# Refining a Nanobody Against a Roadblock/LC7 Domain Protein

The target is a Roadblock/LC7 domain-containing protein from the bacterium *Jannaschia seohaensis*; the chain shown may be one domain of it. The binder is a nanobody, a single antibody domain that contacts its target mainly through three loops, CDR1 to CDR3. The structures and binding outcomes described here were all computed by a structure prediction model, and none was measured.

Target sequence: MTHDALRNFRHKIAGCEIALLMDLSTGTVLAWDSDLKWPQEELDALCGLAARLLSAAPGNGPEMGMMRAMLATETGCQVFQRGTPQGDEVFGCILAPEAAIDDVFEAAAWVFDDLLPGDRAALA

The modelled site centers on a largely nonpolar strand, M67 to T73, with M70 near its middle. Around it lie helix residues L53, I101 and F105, and loop residues including P58, M66, P85 and P97. Two arginines, R68 and R82, and the acidic E74 add charge.

Starting binder sequence: EVQLQASGGGLVQAGGSLRLSCAASGRTDSIYIMAWFRQAPGKEREFVTAILRSGGVISYTDSVKGRFTISRDNAKNTVYLEMNSLKPEDTAVYYCATAIVLWDYSDNPYYDAQYWGQGTQVTVSS

Modelled complex:
Amino acid sequence: MTHDALRNFRHKIAGCEIALLMDLSTGTVLAWDSDLKWPQEELDALCGLAARLLSAAPGNGPEMGMMRAMLATETGCQVFQRGTPQGDEVFGCILAPEAAIDDVFEAAAWVFDDLLPGDRAALA
Amino acid sequence: EVQLQASGGGLVQAGGSLRLSCAASGRTDSIYIMAWFRQAPGKEREFVTAILRSGGVISYTDSVKGRFTISRDNAKNTVYLEMNSLKPEDTAVYYCATAIVLWDYSDNPYYDAQYWGQGTQVTVSS
């Protein structure tokens, strides 16, 4: 069920090498989907990176967290998005260069609708 | 690795125009976000503008809005900054960078840099 939602995301978004769901409160990868094998250490590193980016307080501004993050690496674009503001459930993925990034944020929100019907009502 | 080279700076009178270029080399296929930053003498680097690989402009800092235009040519792996109506306050070293973008809960974007290019000096005389 969780794997089905992540696999459906990867079917919709061409060039998605991995999609995963994380719980930042425990530092745990809850589920992931990929055509490749991923060592646990690399999955944990993605979760750690998401936690660092989404807990950032840029500059000397307010200590509020972040809703989404995007960065490029040598292998692709890494994207992270919370399911709800200040929530600890986070969707993550790594995308090939040609991916349409605006579509990714919309599709990521839809993953949370598939996993947790009703929880989306709290996001507005 | 990604290497970035900014060029096109120079001395120009107030009200004049310049076009900066930032050429990327190396592993350019992973460059999704390119940004311009600038640093005036005695000040910290500040964000100017950023553009997505798709050509969508993410934002302009308020002091340049309406005067500066960012664009990119993916075939040449080059990002441009067209600077019009230049003011002495625009005097700075301009840097291009690949960026990390964060969004807060109100969708306000925040930028940090991953890889920096060498800067190009822009001097606007009064």
């Amino acid at each position: 069920m969780t794997h089905d939602a992540l696999r459906n995301f990867r079917h919709k978004i061409a060039g998605c090498e991995i999609a995963l769901l994380m719980d930042l409160s425990t530092g745990t990868v809850l589920a992931w989907d990929s055509d490749l094998k991923w060592p646990q250490e690399e999955l944990d590193a993605l979760c750690g990176l998401a936690a660092r980016l989404l807990s950032a307080a840029p500059g000397n501004g307010p200590e509020m967290g972040m809703m989404r993050a995007m960065l490029a690496t040598e292998t692709g674009c890494q994207v992270f998005q919370r399911g709800t503001p200040q929530g600890d459930e986070v969707f993550g993925c790594i995308l090939a260069p040609e991916a349409a990034i605006d579509d990714v944020f919309e599709a990521a929100a839809w993953v949370f609708d598939d996993l947790l019907p009703g929880d989306r009502a709290a996001l507005a | 690795e990604v290497q970035l080279q900014a060029s096109g700076g120079g001395l120009v009178q107030a009200g004049g125009s310049l076009r900066l270029s930032c050429a990327a080399s190396g592993r350019t296929d992973s460059i999704y976000i390119m940004a311009w930053f600038r640093q005036a003498p005695g000040k910290e680097r500040e964000f100017v503008t950023a553009i997505l690989r798709s050509g969508g402009v993410i934002s302009y800092t308020d002091s340049v809005k309406g005067r500066f235009t960012i664009s990119r040519d993916n075939a040449k792996n080059t990002v441009y900054l067209e600077m019009n109506s230049l003011k002495p306050e625009d005097t700075a070293v301009y840097y291009c960078a690949t960026a990390i973008v964060l969004w807060d809960y109100s969708d306000n974007p925040y930028y940090d840099a991953q890889y920096w290019g060498q800067g190009t000096q822009v001097t606007v005389s009064s």

Both chains are numbered sequentially from their first residue. Each variant below was built on the current lead, the best design up to that point.

## I33F, L102Y and W103Y

This variant changed I33 in CDR1 and L102 and W103 in CDR3. Bearing the three substitutions, the binder was predicted to bind the target less strongly, so the starting design stayed the lead. F33 kept the contact with target M70 and added I101, while Y102 added A56 and P58. Y103 kept its backbone hydrogen bonds to M67 and R68 but lost packing on A69 and M70. Tyrosine is smaller than tryptophan, which may explain that loss, though the three changes were not separated.

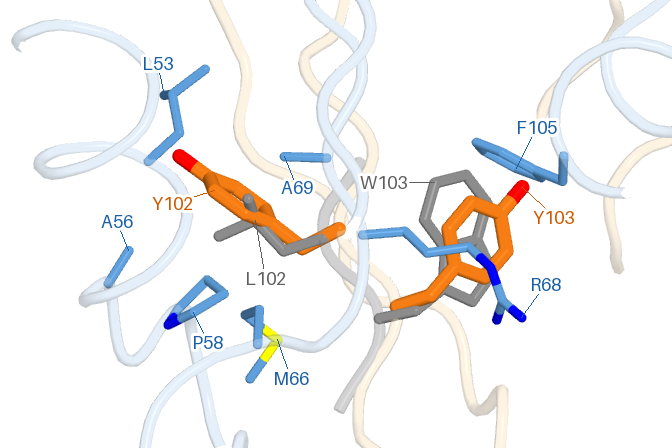
Binder substitutions L102Y and W103Y, old side chains gray and new ones orange, near target residues L53, M66, R68 and F105 in blue. In every panel, a dashed line is a polar contact in that particular model; the text counts only contacts that most of the models share.

## V101P and Y105P

Here two CDR3 residues became proline. Carrying V101P and Y105P, the complex was predicted to be far less stable than the current lead, which was kept. V101 had paired backbone to backbone with target M70. Y105 had packed across G65, M66, M67, P85 and Q86 and hydrogen-bonded to R82. The model settled on no reliable pose for the variant, so its contacts cannot be read. Proline restricts the backbone and lacks tyrosine's ring, a likely handicap at both positions.

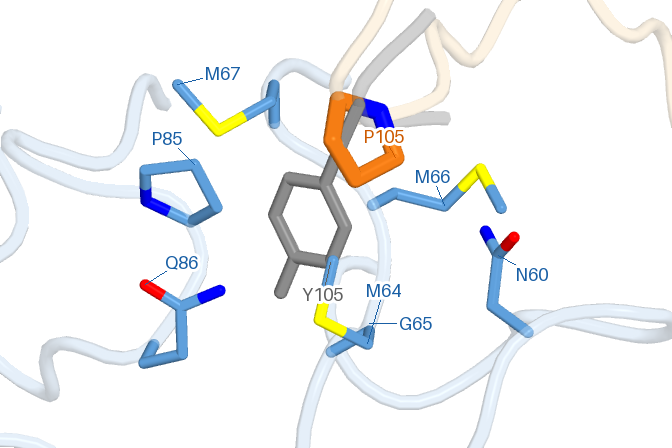
Binder substitution Y105P near target residues G65, M66, M67, P85 and Q86.

## R27T, R53W and L102Y

This variant combined R27T in CDR1, R53W in CDR2 and L102Y in CDR3. Compared with the current lead, the trio was predicted to enhance affinity for the target, and it became the new lead. R53 had packed only on target P97; W53 also reached C77 and I101 and hydrogen-bonded to the backbone of P97. Y102 kept L102's contacts with L53, M66 and A69 and added P58. T27 came only marginally near E74. The larger aromatic surfaces probably suit this nonpolar site, but the gain belongs to the set.

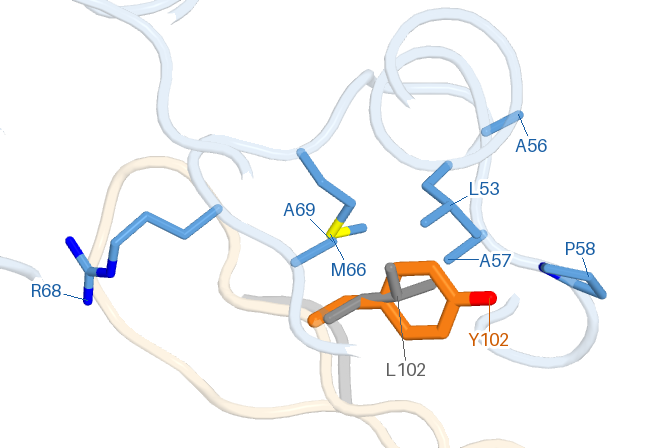
Binder substitution L102Y near target residues L53, P58, M66 and A69.

## Y32I, W53L and V101M

Next came Y32I in CDR1, W53L in CDR2 and V101M in CDR3. The binder was predicted to underperform the current lead by a wide margin, and the lead was retained. Y32 had packed on target A72, C77 and P97, but I32 kept only a faint contact with A72. L53 lost all of W53's steady contacts. M101, by contrast, preserved the backbone pairing with M70 and packed on it too. The likeliest reading is that the smaller, non-aromatic side chains at 32 and 53 left the surface around P97 uncovered.

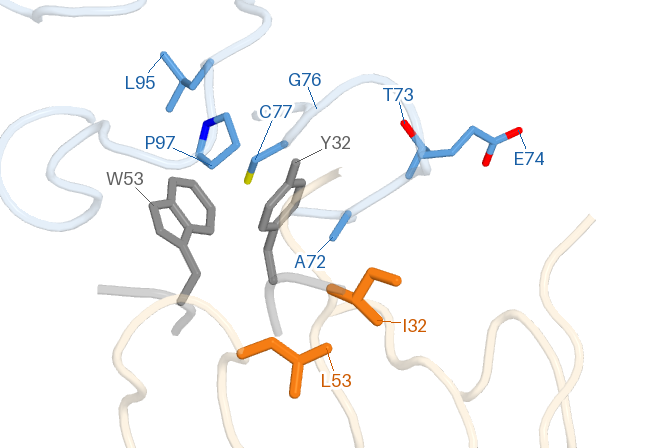
Binder substitutions Y32I and W53L near target residues A72, C77 and P97.

## I33V, Y105N and D107N

This variant paired I33V in CDR1 with Y105N and D107N in CDR3. With these substitutions, the binder was predicted to bind the target less tightly, and the lead did not change. V33 had a weaker contact with target M70. N105 kept only P85 from Y105's broad footprint and lost the hydrogen bonds to R82 and the backbone of Q86. N107 still hydrogen-bonded to R68, but asparagine is neutral and cannot form the salt bridge that D107 had made, a plausible part of the loss.

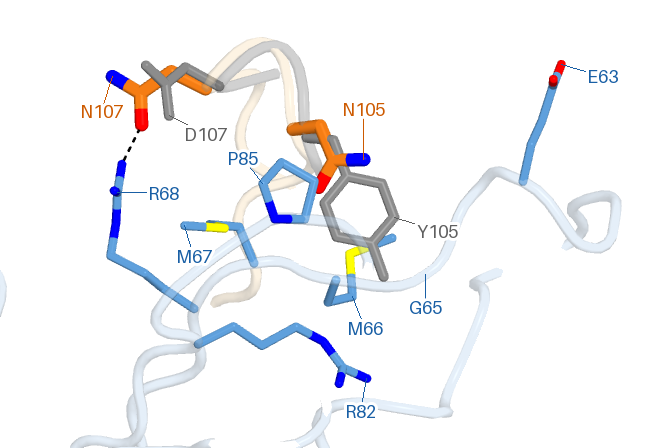
Binder substitutions Y105N and D107N near target residues M66, R68, R82 and P85.

## I58L, Y110H and Q114Y

I58L lies in CDR2; Y110H and Q114Y lie in CDR3. Bearing all three, the binder was predicted to bind the target more strongly, and it became the new lead. Position 58 had no steady target contact before or after. H110 kept packing on target M66 but gave up N60 and P62. Y114 lost Q114's hydrogen bond to the backbone of A72, yet packed on T73 as well as L71. Nearby, the unchanged I31 gained contacts with T73 and E74. Added aromatic packing at 114 may have helped, but no single change can be credited.

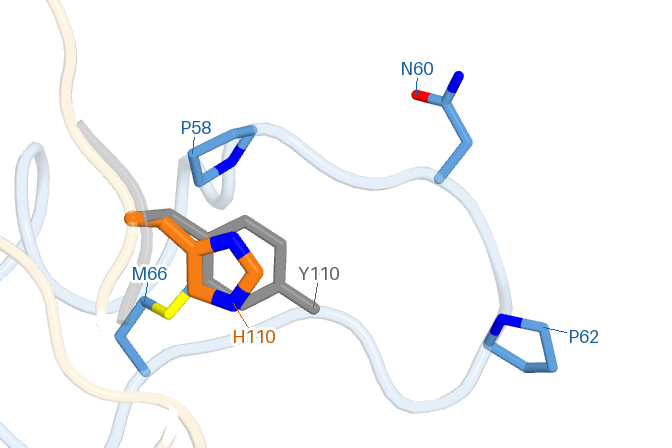
Binder substitution Y110H near target residues P58, N60, P62 and M66.

## D104Q, D107K and Y114Q

All three of these substitutions fell in CDR3. Carrying them, the complex was predicted to be far less stable than the current lead, which stood. Q104 kept packing on target M66 and added packing and a hydrogen bond to N60. Q114 exchanged Y114's packing on L71 and T73 for a hydrogen bond to the backbone of A72. K107 lost the salt bridge to R68, and the whole pose shifted. Lysine carries the same charge as arginine, so repulsion there is a reasonable suspect.

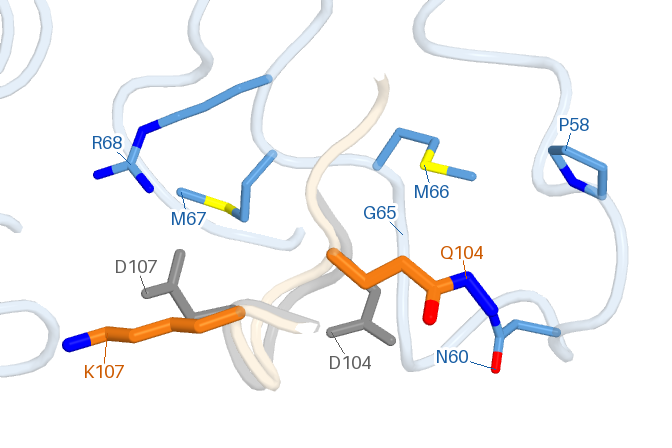
Binder substitutions D104Q and D107K near target residues N60, M66 and R68.

## I100F, Y102W and Y114A

This variant enlarged two CDR3 side chains and cut back a third. Compared with the current lead, I100F, Y102W and Y114A together were predicted to reduce affinity for the target sharply, so the lead was kept. F100 packed on target M66 and A69 as well as L53. W102 gained M64 but lost L53. A114 made no steady contact where Y114 had packed on L71 and T73, probably because alanine is too small to reach them. Extra bulk at 100 and 102 did not offset the combined cost.

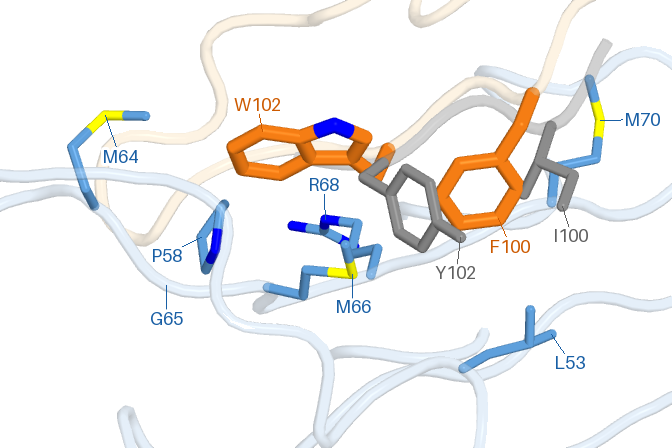
Binder substitutions I100F and Y102W near target residues L53, P58, M64 and M66.

## I33L, D104L and Y105S

I33L changed CDR1, while D104L and Y105S changed CDR3. The binder was predicted to fall far short of the current lead, which remained in place. In that lead, I33 packed on target M70 and A72, D104 on M66, and Y105 across the M66 to Q86 region with hydrogen bonds to R82 and the backbone of Q86. No trustworthy pose emerged for the variant, so its new contacts are unknown. Serine's lack of a ring would be expected to sacrifice much of Y105's packing.

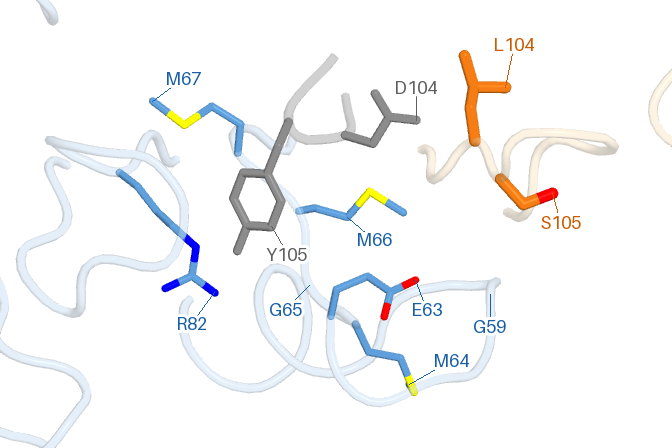
Binder substitutions D104L and Y105S, with the variant laid onto the earlier design's pose, near target residues G65, M66, M67 and R82.

## W103V and D107E

Both substitutions sat in CDR3. With W103V and D107E, the binder was predicted to bind the target much less tightly, leaving the lead unchanged. V103 preserved the backbone hydrogen bonds to target M67 and R68 and still packed on R68, but lost A69, M70 and F105. E107 kept the salt bridge to R68. The contacts therefore point toward position 103, where valine is much smaller than tryptophan, though the pair was not tested separately.

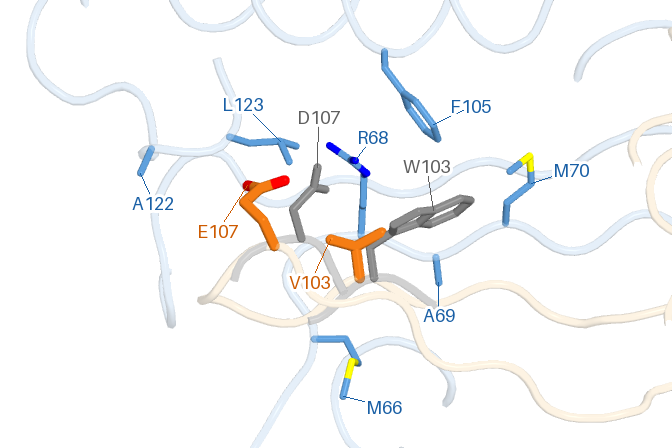
Binder substitutions W103V and D107E near target residues R68, A69, M70 and F105.

## Y32F, V101L and Y105F

This variant removed a hydroxyl from Y32 in CDR1 and Y105 in CDR3, and changed V101 to leucine. Bearing Y32F, V101L and Y105F, the binder was predicted to bind the target far less strongly, and the lead was kept. F32 packed on target A72, C77, A96 and P97, a wider set than Y32's T73. L101 kept the backbone pairing with M70 but not the side-chain packing. F105 retained all of Y105's packing and lost both hydrogen bonds, to R82 and to the backbone of Q86. That lost polarity may matter, although the other two changes leave it unproven.

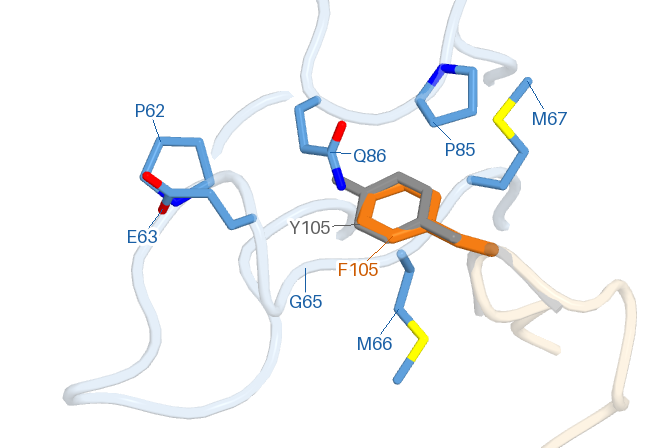
Binder substitution Y105F near target residues G65, M66, M67, P85 and Q86.

## L52T and D107T

L52T is in CDR2 and D107T in CDR3. Carrying both, the complex was predicted to be less stable than the current lead, which was retained. L52 had only grazed target M70, and T52 made no steady contact. T107 lost the salt bridge to R68, as expected of a neutral side chain, and this was the clearest change at either edited position. I31's packing on T73 and E74 also disappeared.

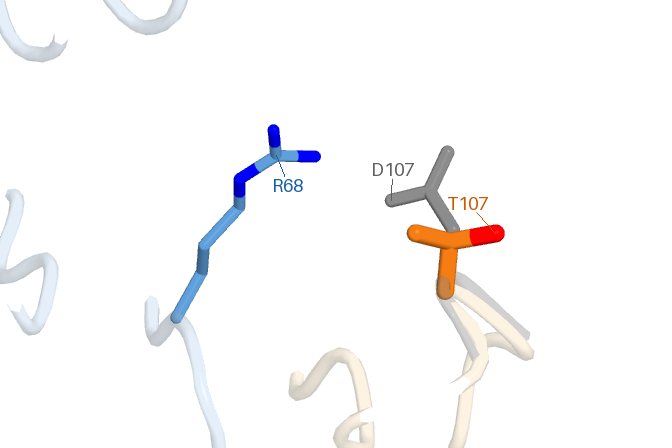
Binder substitution D107T near target residue R68.

## Y102F and D107A

These two CDR3 substitutions removed a hydroxyl and an acid. Compared with the current lead, Y102F with D107A was predicted to reduce affinity for the target, so the lead held. F102 still packed on target L53, M66 and A69, exchanging P58 for A56. A107 made no steady contact, having no charge with which to keep the salt bridge to R68. That is the more visible loss, but the pair was tested only together.

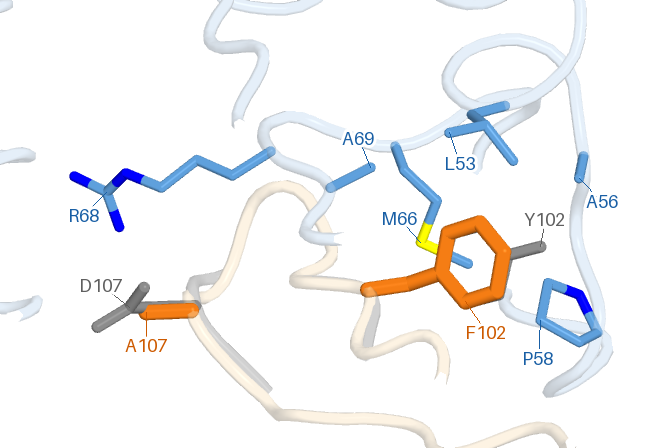
Binder substitutions Y102F and D107A near target residues L53, A56, P58, M66 and R68.

## W53F, A99M and Y114L

This variant altered W53 in CDR2 and A99 and Y114 in CDR3. The binder was predicted to do far worse than the current lead, which was kept. F53 held on to target P97 and touched E98, but lost A72, C77 and the hydrogen bond to the backbone of P97. M99 gained a backbone pairing with A72, while L114 kept L71 and lost T73. Phenylalanine is smaller than tryptophan and lacks its polar group, which could account for the losses at 53.

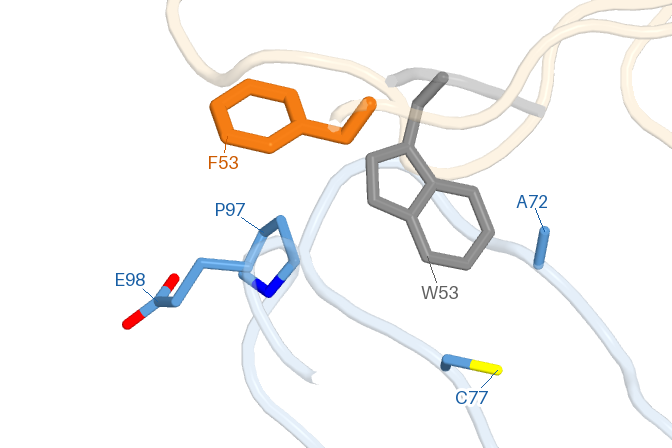
Binder substitution W53F near target residues A72, C77, P97 and E98.

## L52I and Y114T

L52I changed CDR2 and Y114T changed CDR3. With both, the binder was predicted to bind the target less tightly, and the lead stayed. I52 packed on target I101, a contact L52 had lacked, and the backbone of E1 gained a hydrogen bond to E74. T114 only grazed L71 and lost T73, consistent with its smaller size. The new contacts evidently did not make up for the variant's losses.

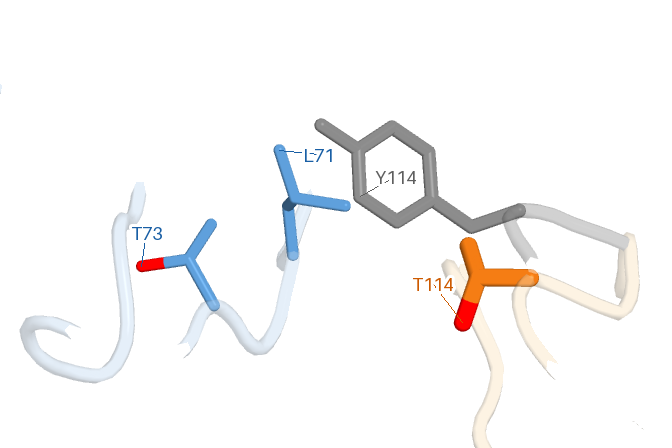
Binder substitution Y114T near target residues L71 and T73.

## I31T and I33V

Both substitutions trimmed nonpolar side chains in CDR1. Bearing I31T and I33V, the binder was predicted to bind the target more strongly, and it became the new lead. I31 had packed on target T73, E74 and P97, whereas T31 made no steady contact. V33 kept M70 and lost A72. Those losses do not explain the gain. Nearby, however, S30 now packed on T73 and hydrogen-bonded to the backbone of E74, which may have compensated.

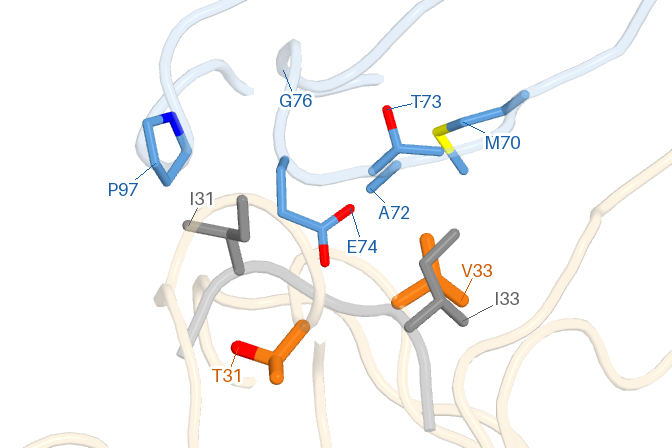
Binder substitutions I31T and I33V near target residues M70, A72, T73, E74 and P97.

## D29F, H110Y and Y114Q

D29F lies in CDR1, with H110Y and Y114Q in CDR3. Carrying these substitutions, the complex was predicted to be less stable than the current lead, which was kept. F29 exchanged target G76 for E74, T75 and P97. Y110 kept M66 but lost P58. Q114 kept L71 and gained a hydrogen bond to the backbone of A72, but lost T73. S30 also lost its contacts with T73 and E74, perhaps because the bulky F29 disturbed that part of CDR1.

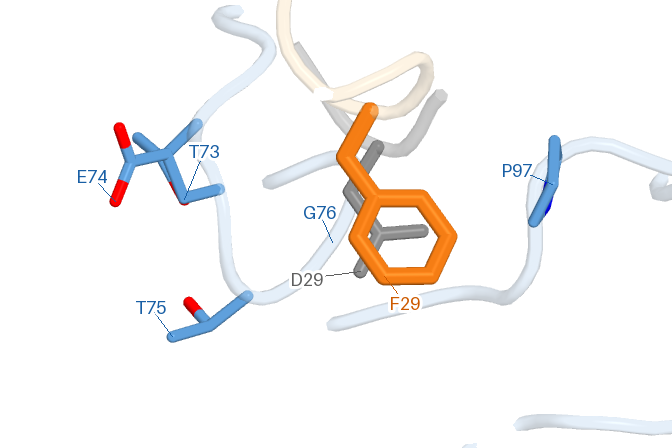
Binder substitution D29F near target residues T73, E74, T75, G76 and P97.

## The best design

The best design overall was the variant that added I31T and I33V. It also carried R27T, R53W, I58L, L102Y, Y110H and Q114Y, and was predicted to bind far more strongly than the starting design.

Final binder sequence: EVQLQASGGGLVQAGGSLRLSCAASGTTDSTYVMAWFRQAPGKEREFVTAILWSGGVLSYTDSVKGRFTISRDNAKNTVYLEMNSLKPEDTAVYYCATAIVYWDYSDNPHYDAYYWGQGTQVTVSS

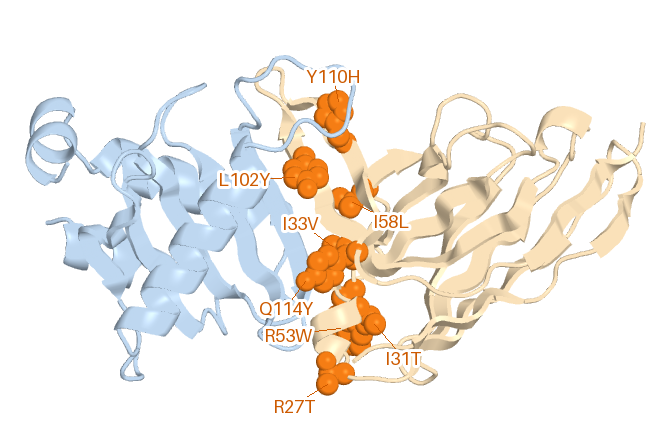
The whole final complex, target in pale blue and binder in pale orange, with side chains that differ from the start as orange spheres.

## What this target wants from a binder

The predictions favor a CDR3 rich in aromatics. W103 covers target R68, A69, M70 and F105, and the variants with tyrosine or valine there fared worse. Y105 combines broad packing with a hydrogen bond to R82; proline, asparagine, serine and phenylalanine all appeared in losing variants. Tyrosine also looks best at 102 and 114, against L53 to A69 and against L71 and T73 respectively. These substitutions were always tested in company, so each position's share remains uncertain.

At 107, an acid facing R68 is favored. Neutral replacements and lysine lost the salt bridge and fared worse; glutamate kept it, but was tested only alongside W103V. At 101, the backbone pairing with M70 is worth protecting, and proline is best avoided.

Outside CDR3, tryptophan at 53 is favored over leucine or phenylalanine near P97, and tyrosine at 32 over isoleucine or phenylalanine. Modest side chains at 31 and 33 were accepted, so more nonpolar bulk is not automatically better. Above all, an added contact did not reliably bring a better prediction: several variants gained contacts and still lost ground.